Side-chain swaps in an antibody Fv directed at a bacterial DUF3788 domain-containing protein

The surface that the Fv covered on its target, a bacterial DUF3788 domain-containing protein, consisted mostly of loops, with small contributions from helix and strand. It offered exposed backbone and a mixture of acidic, basic and aromatic side chains.

Target sequence: MAEIMALSYFDDEGKKPSDNDLAEALGKTKPFWDEIIKHIAGHNEPITEEWHFGGKNWGWTMRVVRKKRRILYLTPCDGCYTTGIILGGRAMEVVRQTDFPPEIVEIINSSKKYAEGTAIRLEIRTKENLEATKKLADIKIAN

Starting Fv: VH: QVQLQQSGPELVRPGVSVKISCKGSGYSSTRFYFHWVKQSHAESLEWIGVISLYDGKTNYNQKFKDKATMTVDISSSTAYLELARLTSEDSAIYYCARSHPQTGTMKYWGQGTLVTVSS VL: DIVMTQTPKFLLVSAGDKVTITCKASQSINNKLTWYQQKPGQSPKLLIYYAKYQHAGVPDRFTGSGYGTDFTFTISTVQAEDLAVYFCQQTNSYPYTFGGGTKVEIK

Backbone model:
Amino acid sequence: MAEIMALSYFDDEGKKPSDNDLAEALGKTKPFWDEIIKHIAGHNEPITEEWHFGGKNWGWTMRVVRKKRRILYLTPCDGCYTTGIILGGRAMEVVRQTDFPPEIVEIINSSKKYAEGTAIRLEIRTKENLEATKKLADIKIAN
Amino acid sequence: QVQLQQSGPELVRPGVSVKISCKGSGYSSTRFYFHWVKQSHAESLEWIGVISLYDGKTNYNQKFKDKATMTVDISSSTAYLELARLTSEDSAIYYCARSHPQTGTMKYWGQGTLVTVSS
Amino acid sequence: DIVMTQTPKFLLVSAGDKVTITCKASQSINNKLTWYQQKPGQSPKLLIYYAKYQHAGVPDRFTGSGYGTDFTFTISTVQAEDLAVYFCQQTNSYPYTFGGGTKVEIK
């Protein structure tokens, strides 16, 4: 769990970040945050945005939940955000057969395996990063 | 909206001390760092140091450690720079800037405080 | 201390020209290089951080590149409002240090 989370930009337990707070922190990557949420929501099944305060060590993170299943963990950061995803063996088989940019392949291959699955963490700074995250989310949803 | 509001200009004589302030606004976080930067002329920026809003810990540029004292008031999100025993060499614009430690990037800057040391 | 050598010191250009500014660090700073713009009478404004990432609201014409010791900042098509002094800064190691600045003037 800790391996898929980054230190959040927002550390005030009394104040969940607003959309404006997110835009300030994420900067040019705020549209990518909005787009991944919209991507997972799809046309037929809404998602739940589950904000969680993980103490002073982790701060505020947002879980994207679809059909009561946690798909992604989103952590707001300084000028970017990070995406955490846990993929089981079936999903990882599909990942290994899916085309990703070389730097993303390197991150996936270096990700640690746990009993609950492989924990992949990506920083989202570019559209290429976003597109890779969409693929991983789709694979998790399908498997 | 993040804004850093600095105290007004100072015109002082040599040998005195001044204390200038920088008040932050926007999302409250104890993780923010405040930096101080000296600008002696249009093409000269010097980093004085950084202070953590969380615990008041500092890191000074060695050049300024005997000149500058940085403090914070956590409850008001205000950083202070005190400059001791001023000389004409200390005449400059002093900026505060705020960073989040994740990048250390000084993303927001105050409007600057002009300090003029006259004989 | 890490010395940042910024060149050139001055550029006089026409609107539409490409501007290129370089910074060289005296030792590796990885990608911890920041570019600022300071227009007359204003505070420095963040343009580029980590050598290549644009801050929010920064027009696409402002780009950066580099890793290690050699860094480049580019304005692809300079505009009249780009008249400013540009600074690089390393944020890899304390004390943070700035380059000497580049004054860009438009004919």

All structures and outcomes were computed predictions, and none was measured. Residues were numbered sequentially along each chain.

In the starting model, heavy-chain CDR-H1 lay along the target loop around Asp11, while CDR-H3 reached target Tyr9, Glu24 and Asp78. The light chain met target Gly27, Lys28, Gly79 and Arg125. This Fv served as the running best until a design scored above it.

(1) Heavy-chain p.Gln102Lys was combined with light-chain p.Tyr49Ser. The glutamine had hydrogen-bonded to the backbone of target Leu7 and Asp78 and rested against Cys77 and Asp78, while the tyrosine had bonded to the backbone of target Gly79. The design scored far below the running best and could not be placed reliably. Either swap may have broken backbone hydrogen bonds.

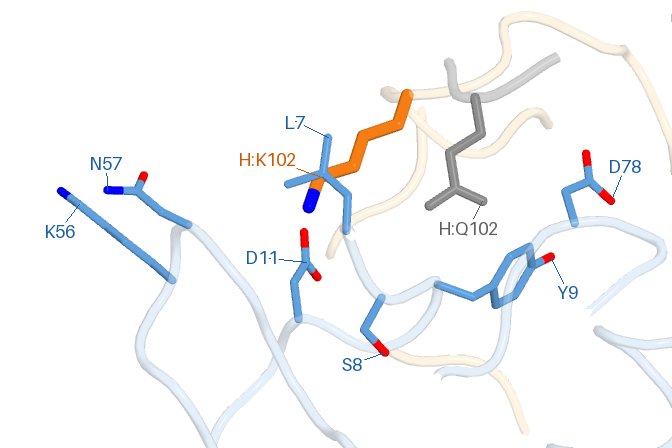
Heavy-chain p.Gln102Lys near target Leu7, Tyr9 and Asp78, with the old side chain gray, the new one orange and target residues blue. Only one of the repeated predictions is pictured each time, with dashes for its possible hydrogen bonds; only those that persist from model to model count as bonds in the text.

(2) Heavy-chain p.Thr103Leu was paired with light-chain p.His55Val. The threonine had packed against and hydrogen-bonded to target Asp78, whereas the histidine had only grazed target Lys28. Binding was predicted to be much weaker, and no dependable pose emerged. Leucine lacks a hydroxyl to offer the aspartate, a plausible cost that could not be separated from the light-chain swap.

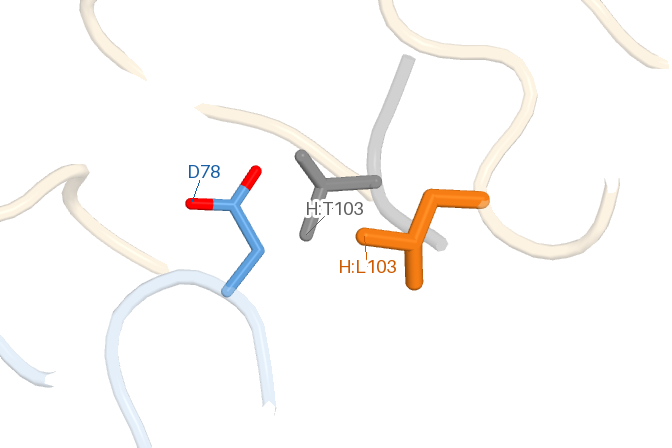
Heavy-chain p.Thr103Leu beside target Asp78.

(3) Light-chain p.Tyr53Asp replaced a CDR-L2 ring that had leaned on target Arg125. The swap was predicted to be tolerated, without gain, and was not kept. Aspartate made only marginal contact with the arginine, suggesting that the ring's packing was dispensable.

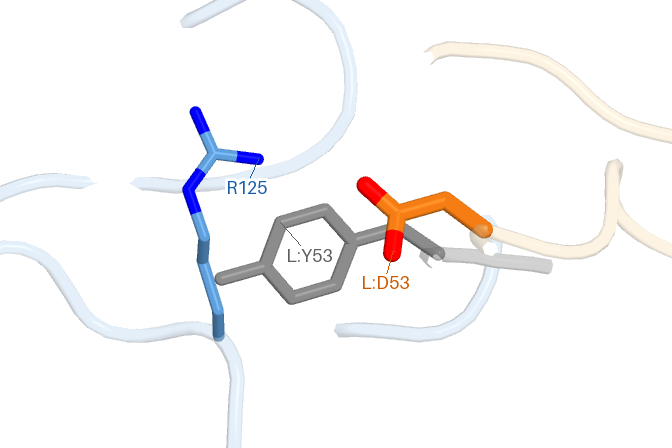
Light-chain p.Tyr53Asp beside target Arg125.

(4) Light-chain p.Tyr53Val removed the same ring from target Arg125. It was predicted to destabilize the complex severely, leaving the binding mode unresolved. Because aspartate had been tolerated, lost packing did not explain this result; valine's β-branched shape may have suited the loop poorly.

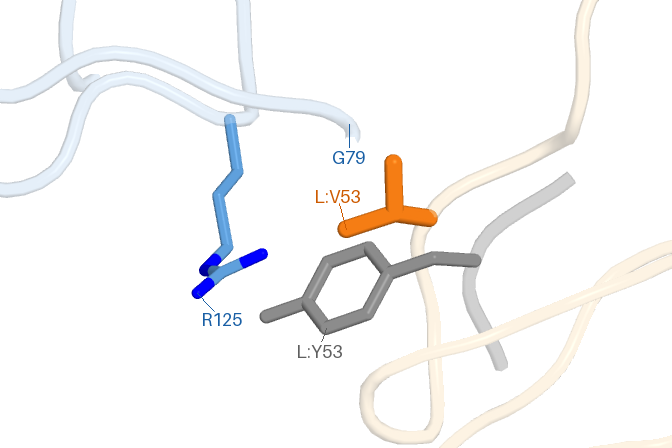
Light-chain p.Tyr53Val near target Gly79 and Arg125.

(5) The heavy chain received p.Thr30His and p.His100Tyr. The threonine had hydrogen-bonded to target Asp11, and the histidine had sat against target Tyr9 and Asp78 while bonding to the Tyr9 backbone. The modelled interaction became much weaker, with no trustworthy placement. Both new side chains were larger and may have crowded these polar contacts.

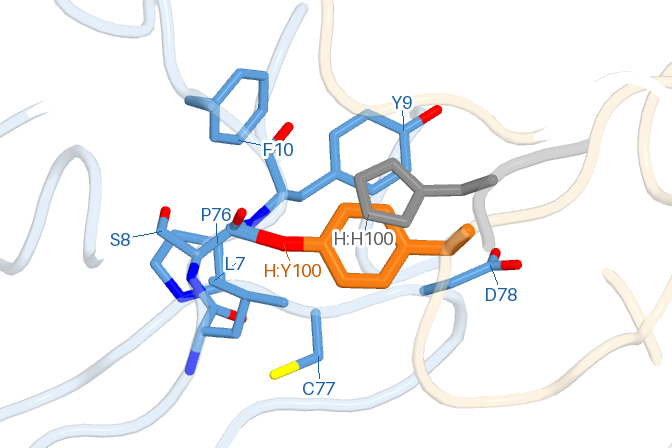
Heavy-chain p.His100Tyr among target Tyr9, Phe10, Cys77 and Asp78.

(6) Heavy-chain p.His100Phe changed the same histidine, alongside light-chain p.Ala56Gly, which removed a methyl group lying on target Gly27. This design scored far below the running best, and its pose was uncertain. Phenylalanine cannot reproduce histidine's side-chain hydrogen bonding, although neither replacement of the histidine was tested alone.

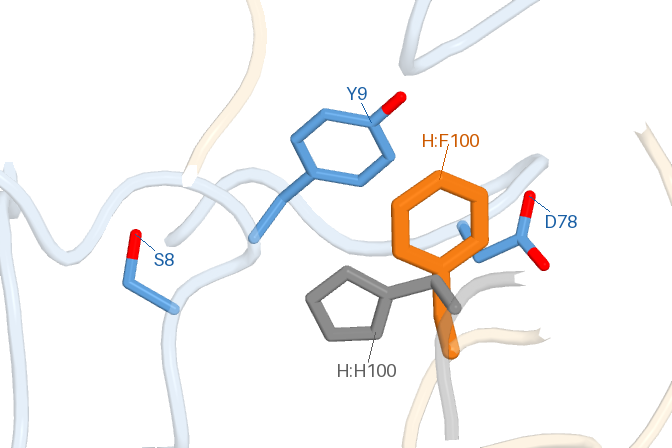
Heavy-chain p.His100Phe near target Ser8, Tyr9 and Asp78.

(7) Heavy-chain p.Ser28Thr accompanied light-chain p.Lys32Tyr. The serine had brushed target Asp11 and Asp12, and the lysine had made no consistent target contact. The Fv was predicted to bind far more weakly and had no reliable pose. Those sparse contacts did not explain the loss.

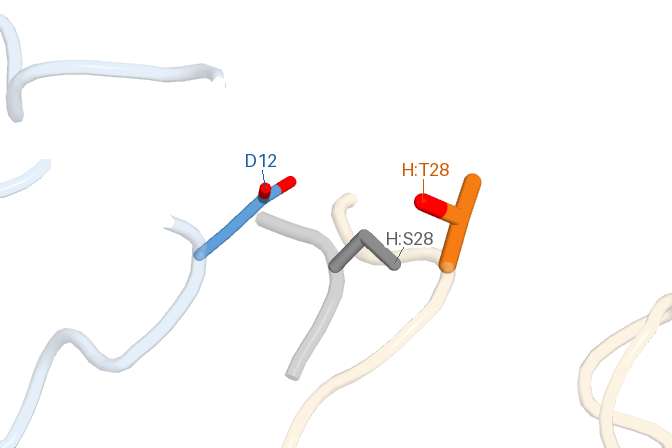
Heavy-chain p.Ser28Thr near target Asp12, superimposed on the earlier design's pose.

(8) Heavy-chain p.Tyr108Arg altered a CDR-H3 residue that had packed against and hydrogen-bonded to target Glu24. The swap was predicted to stabilize the complex, and this design became the running best. Arginine formed a salt bridge with that helical glutamate, and heavy-chain Pro101 gained contact with target Met5. Charge pairing probably outweighed the contacts lost elsewhere, including some between the light chain and target Lys28.

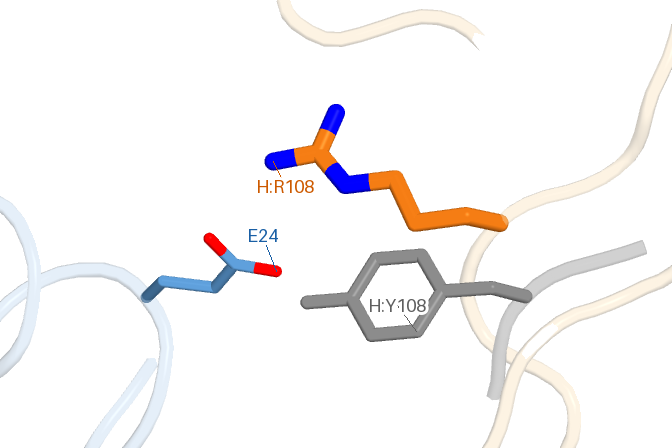
Heavy-chain p.Tyr108Arg beside target Glu24.

(9) Heavy-chain p.Gln102Arg replaced the glutamine that now bonded to the backbone of target Ala6, Leu7 and Asp78. It was predicted to be highly damaging, and no credible pose remained. Together with design 1, this suggested that a long, positive side chain could not substitute for a neutral amide bridging two target loops.

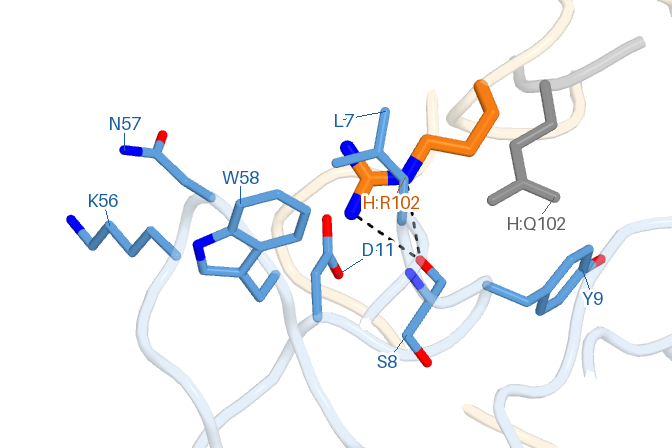
Heavy-chain p.Gln102Arg near target Leu7, Tyr9, Asp11 and Lys56.

(10) Heavy-chain p.Tyr54Lys and p.Pro101Ser were made together. The CDR-H2 tyrosine had hydrogen-bonded to target Lys56, and the CDR-H3 proline had touched target Met5. The design scored above the running best, and both swaps were carried forward. Neither new residue held a steady target contact, but the pose shifted: heavy-chain Tyr27 regained target Phe10 and the Asp12 backbone, while heavy-chain Ser29 lost contacts. The benefit was therefore probably indirect and could not be assigned to either swap.

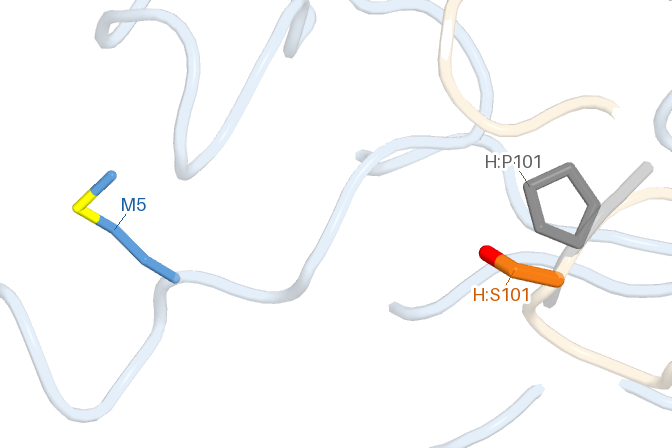
Heavy-chain p.Pro101Ser near target Met5.

(11) Heavy-chain p.Thr30His and p.Arg31Lys changed neighbouring CDR-H1 residues. The threonine had hydrogen-bonded to target Asp11. The arginine had formed a salt bridge with that aspartate, touched target Leu7 and bonded to the backbone of target Ser8, Lys56 and Asn57. Predicted binding weakened sharply, and the pose was unresolved. Lysine retains the charge but probably could not sustain arginine's branched hydrogen-bond network; the histidine, also present in design 5, could equally have been responsible.

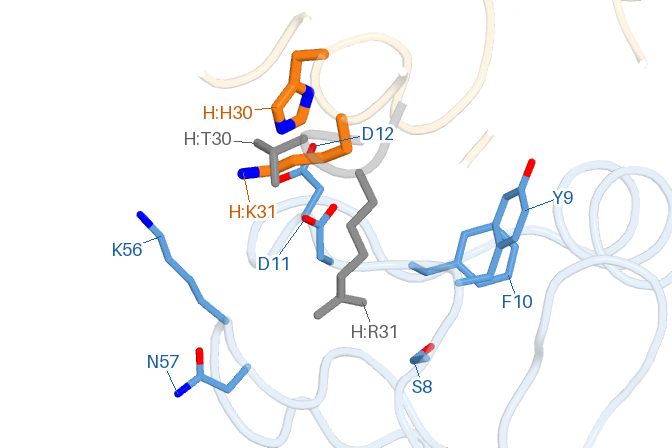
Heavy-chain p.Thr30His and p.Arg31Lys near target Ser8, Asp11, Lys56 and Asn57, superimposed on the earlier design's pose.

(12) The light chain received p.Tyr49Gln and p.Ala56Asp. By now the tyrosine only skimmed target Asp78, Gly79 and Arg125, while the alanine still lay on target Gly27. The pair was predicted to destabilize the complex greatly. Glutamine made no lasting contact, and aspartate kept the packing and bonded to the backbone of target Lys28. However, the salt bridge from light-chain Asp60 to that lysine disappeared, as did the packing of heavy-chain Arg31 against target Leu7, possibly outweighing the new bond.

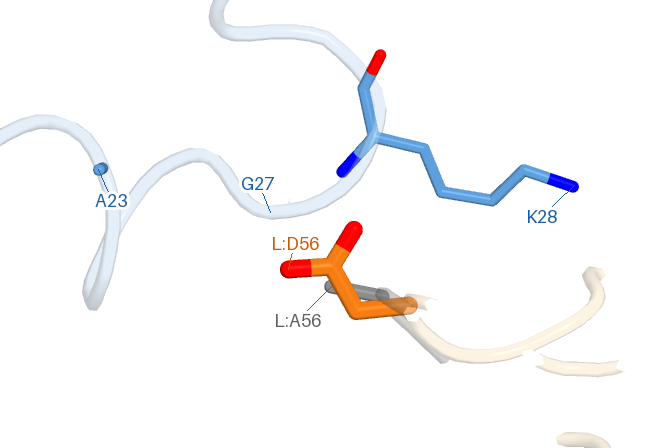
Light-chain p.Ala56Asp near target Ala23, Gly27 and Lys28.

(13) Heavy-chain p.Thr103Val exchanged a hydroxyl for a methyl group in a residue that had touched and hydrogen-bonded to target Asp78. The modelled interaction became weaker. Valine, being similar in shape, preserved the packing but lost the bond, which pointed to a contribution from the hydroxyl and agreed with design 2.

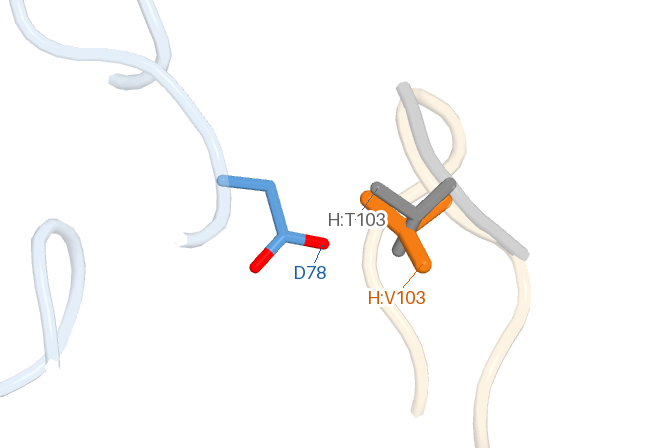
Heavy-chain p.Thr103Val beside target Asp78.

(14) Heavy-chain p.Ser29Thr was combined with light-chain p.Tyr53Leu. The serine had hydrogen-bonded to target Asp11, and the tyrosine had rested on target Arg125. This design was predicted to bind more tightly and became the running best. Threonine kept the bond, while leucine scarcely reached the arginine, again suggesting that the ring was unnecessary. No new contact accounted for the gain.

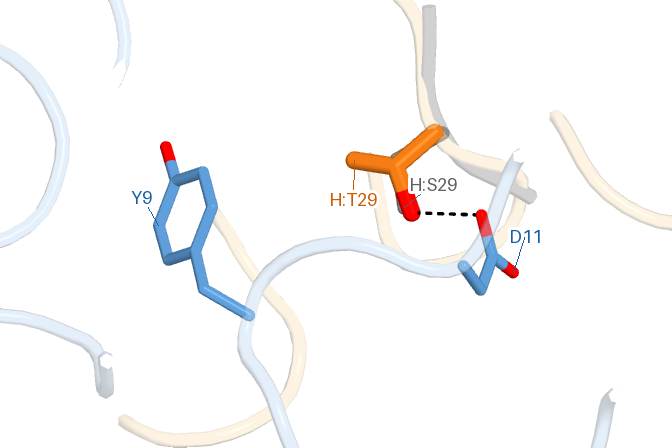
Heavy-chain p.Ser29Thr near target Tyr9 and Asp11.

(15) Heavy-chain p.Ser28Ile and p.Gly104Asn replaced a serine that had grazed target Asp12 and a glycine with no persistent target contact. The pair was predicted to be advantageous and was retained. Isoleucine only brushed target Asp11 and Asp12, and asparagine gained no steady partner, so the contacts left the improvement unexplained.

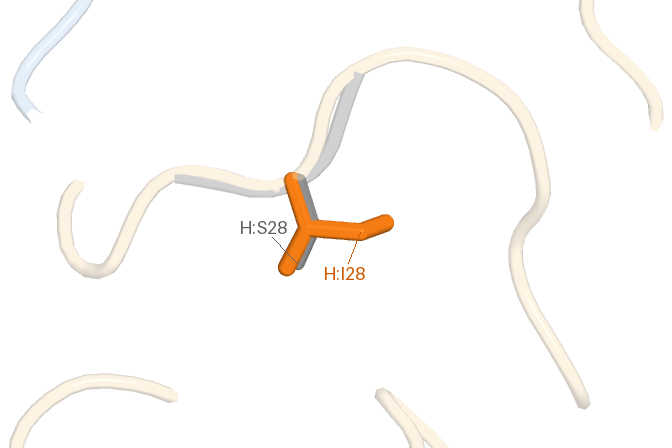
Heavy-chain p.Ser28Ile, with no target residue near enough to be drawn.

(16) Heavy-chain p.Gly26Ala was paired with light-chain p.Ala56Leu. The glycine had lightly touched target Lys15, and the alanine had lain against target Gly27. The design scored below the running best. Heavy-chain Ala26 nevertheless bonded through its backbone to target Lys15, and light-chain Leu56 contacted target Gly27 and Lys28. Strain from the added bulk at either site may have offset these contacts.

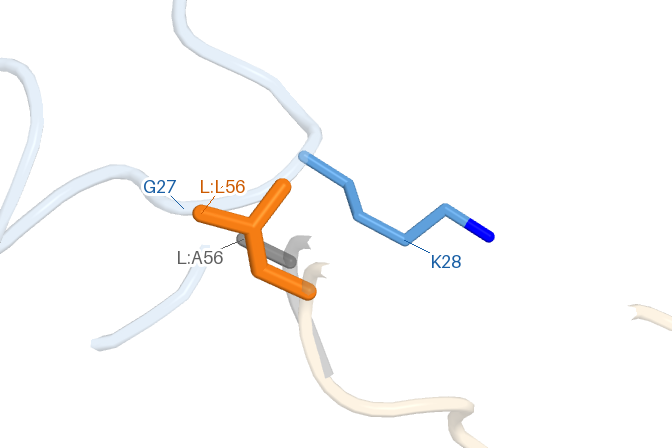
Light-chain p.Ala56Leu beside target Gly27 and Lys28.

Design 15 was the best overall and scored far above the starting Fv, with a confidently predicted interface. It carried heavy-chain p.Ser28Ile, p.Ser29Thr, p.Tyr54Lys, p.Pro101Ser, p.Gly104Asn and p.Tyr108Arg, together with light-chain p.Tyr53Leu.

Final Fv: VH: QVQLQQSGPELVRPGVSVKISCKGSGYITTRFYFHWVKQSHAESLEWIGVISLKDGKTNYNQKFKDKATMTVDISSSTAYLELARLTSEDSAIYYCARSHSQTNTMKRWGQGTLVTVSS VL: DIVMTQTPKFLLVSAGDKVTITCKASQSINNKLTWYQQKPGQSPKLLIYYAKLQHAGVPDRFTGSGYGTDFTFTISTVQAEDLAVYFCQQTNSYPYTFGGGTKVEIK

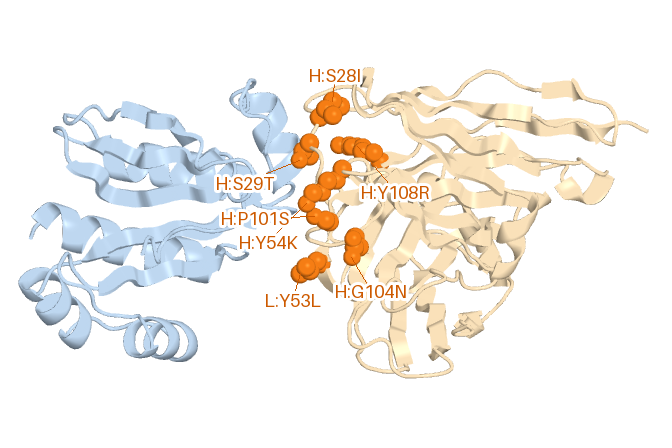
The whole final complex, with the target pale blue, the Fv pale orange and side chains that differ from the start shown as orange spheres.

Overall, the predictions favored a binder whose heavy chain supplied polar partners for target Asp11, Glu24 and Asp78 and for the nearby loop backbone. In CDR-H1, this meant hydroxyl-bearing residues at 29 and 30 facing target Asp11, Arg31 reaching the target backbone, and the rings of Tyr27 and Phe32 against target Phe10 and Tyr9, respectively, although those rings were never varied. In CDR-H3, single swaps supported a neutral amide at 102, a hydroxyl at 103 and arginine at 108 opposite target Glu24. Heavy-chain His100 and Lys107 completed the contacts around target Asp78.

On the light chain, the predictions accepted aspartate or leucine at 53 but disfavored valine, and no design that replaced Tyr49 or Ala56 matched the running best. They also argued against a long cation at heavy-chain 102 and a purely hydrophobic residue at heavy-chain 103. Larger rings at heavy-chain 100, histidine at 30 and lysine at 31 appeared unfavorable too, but that evidence came only from paired swaps.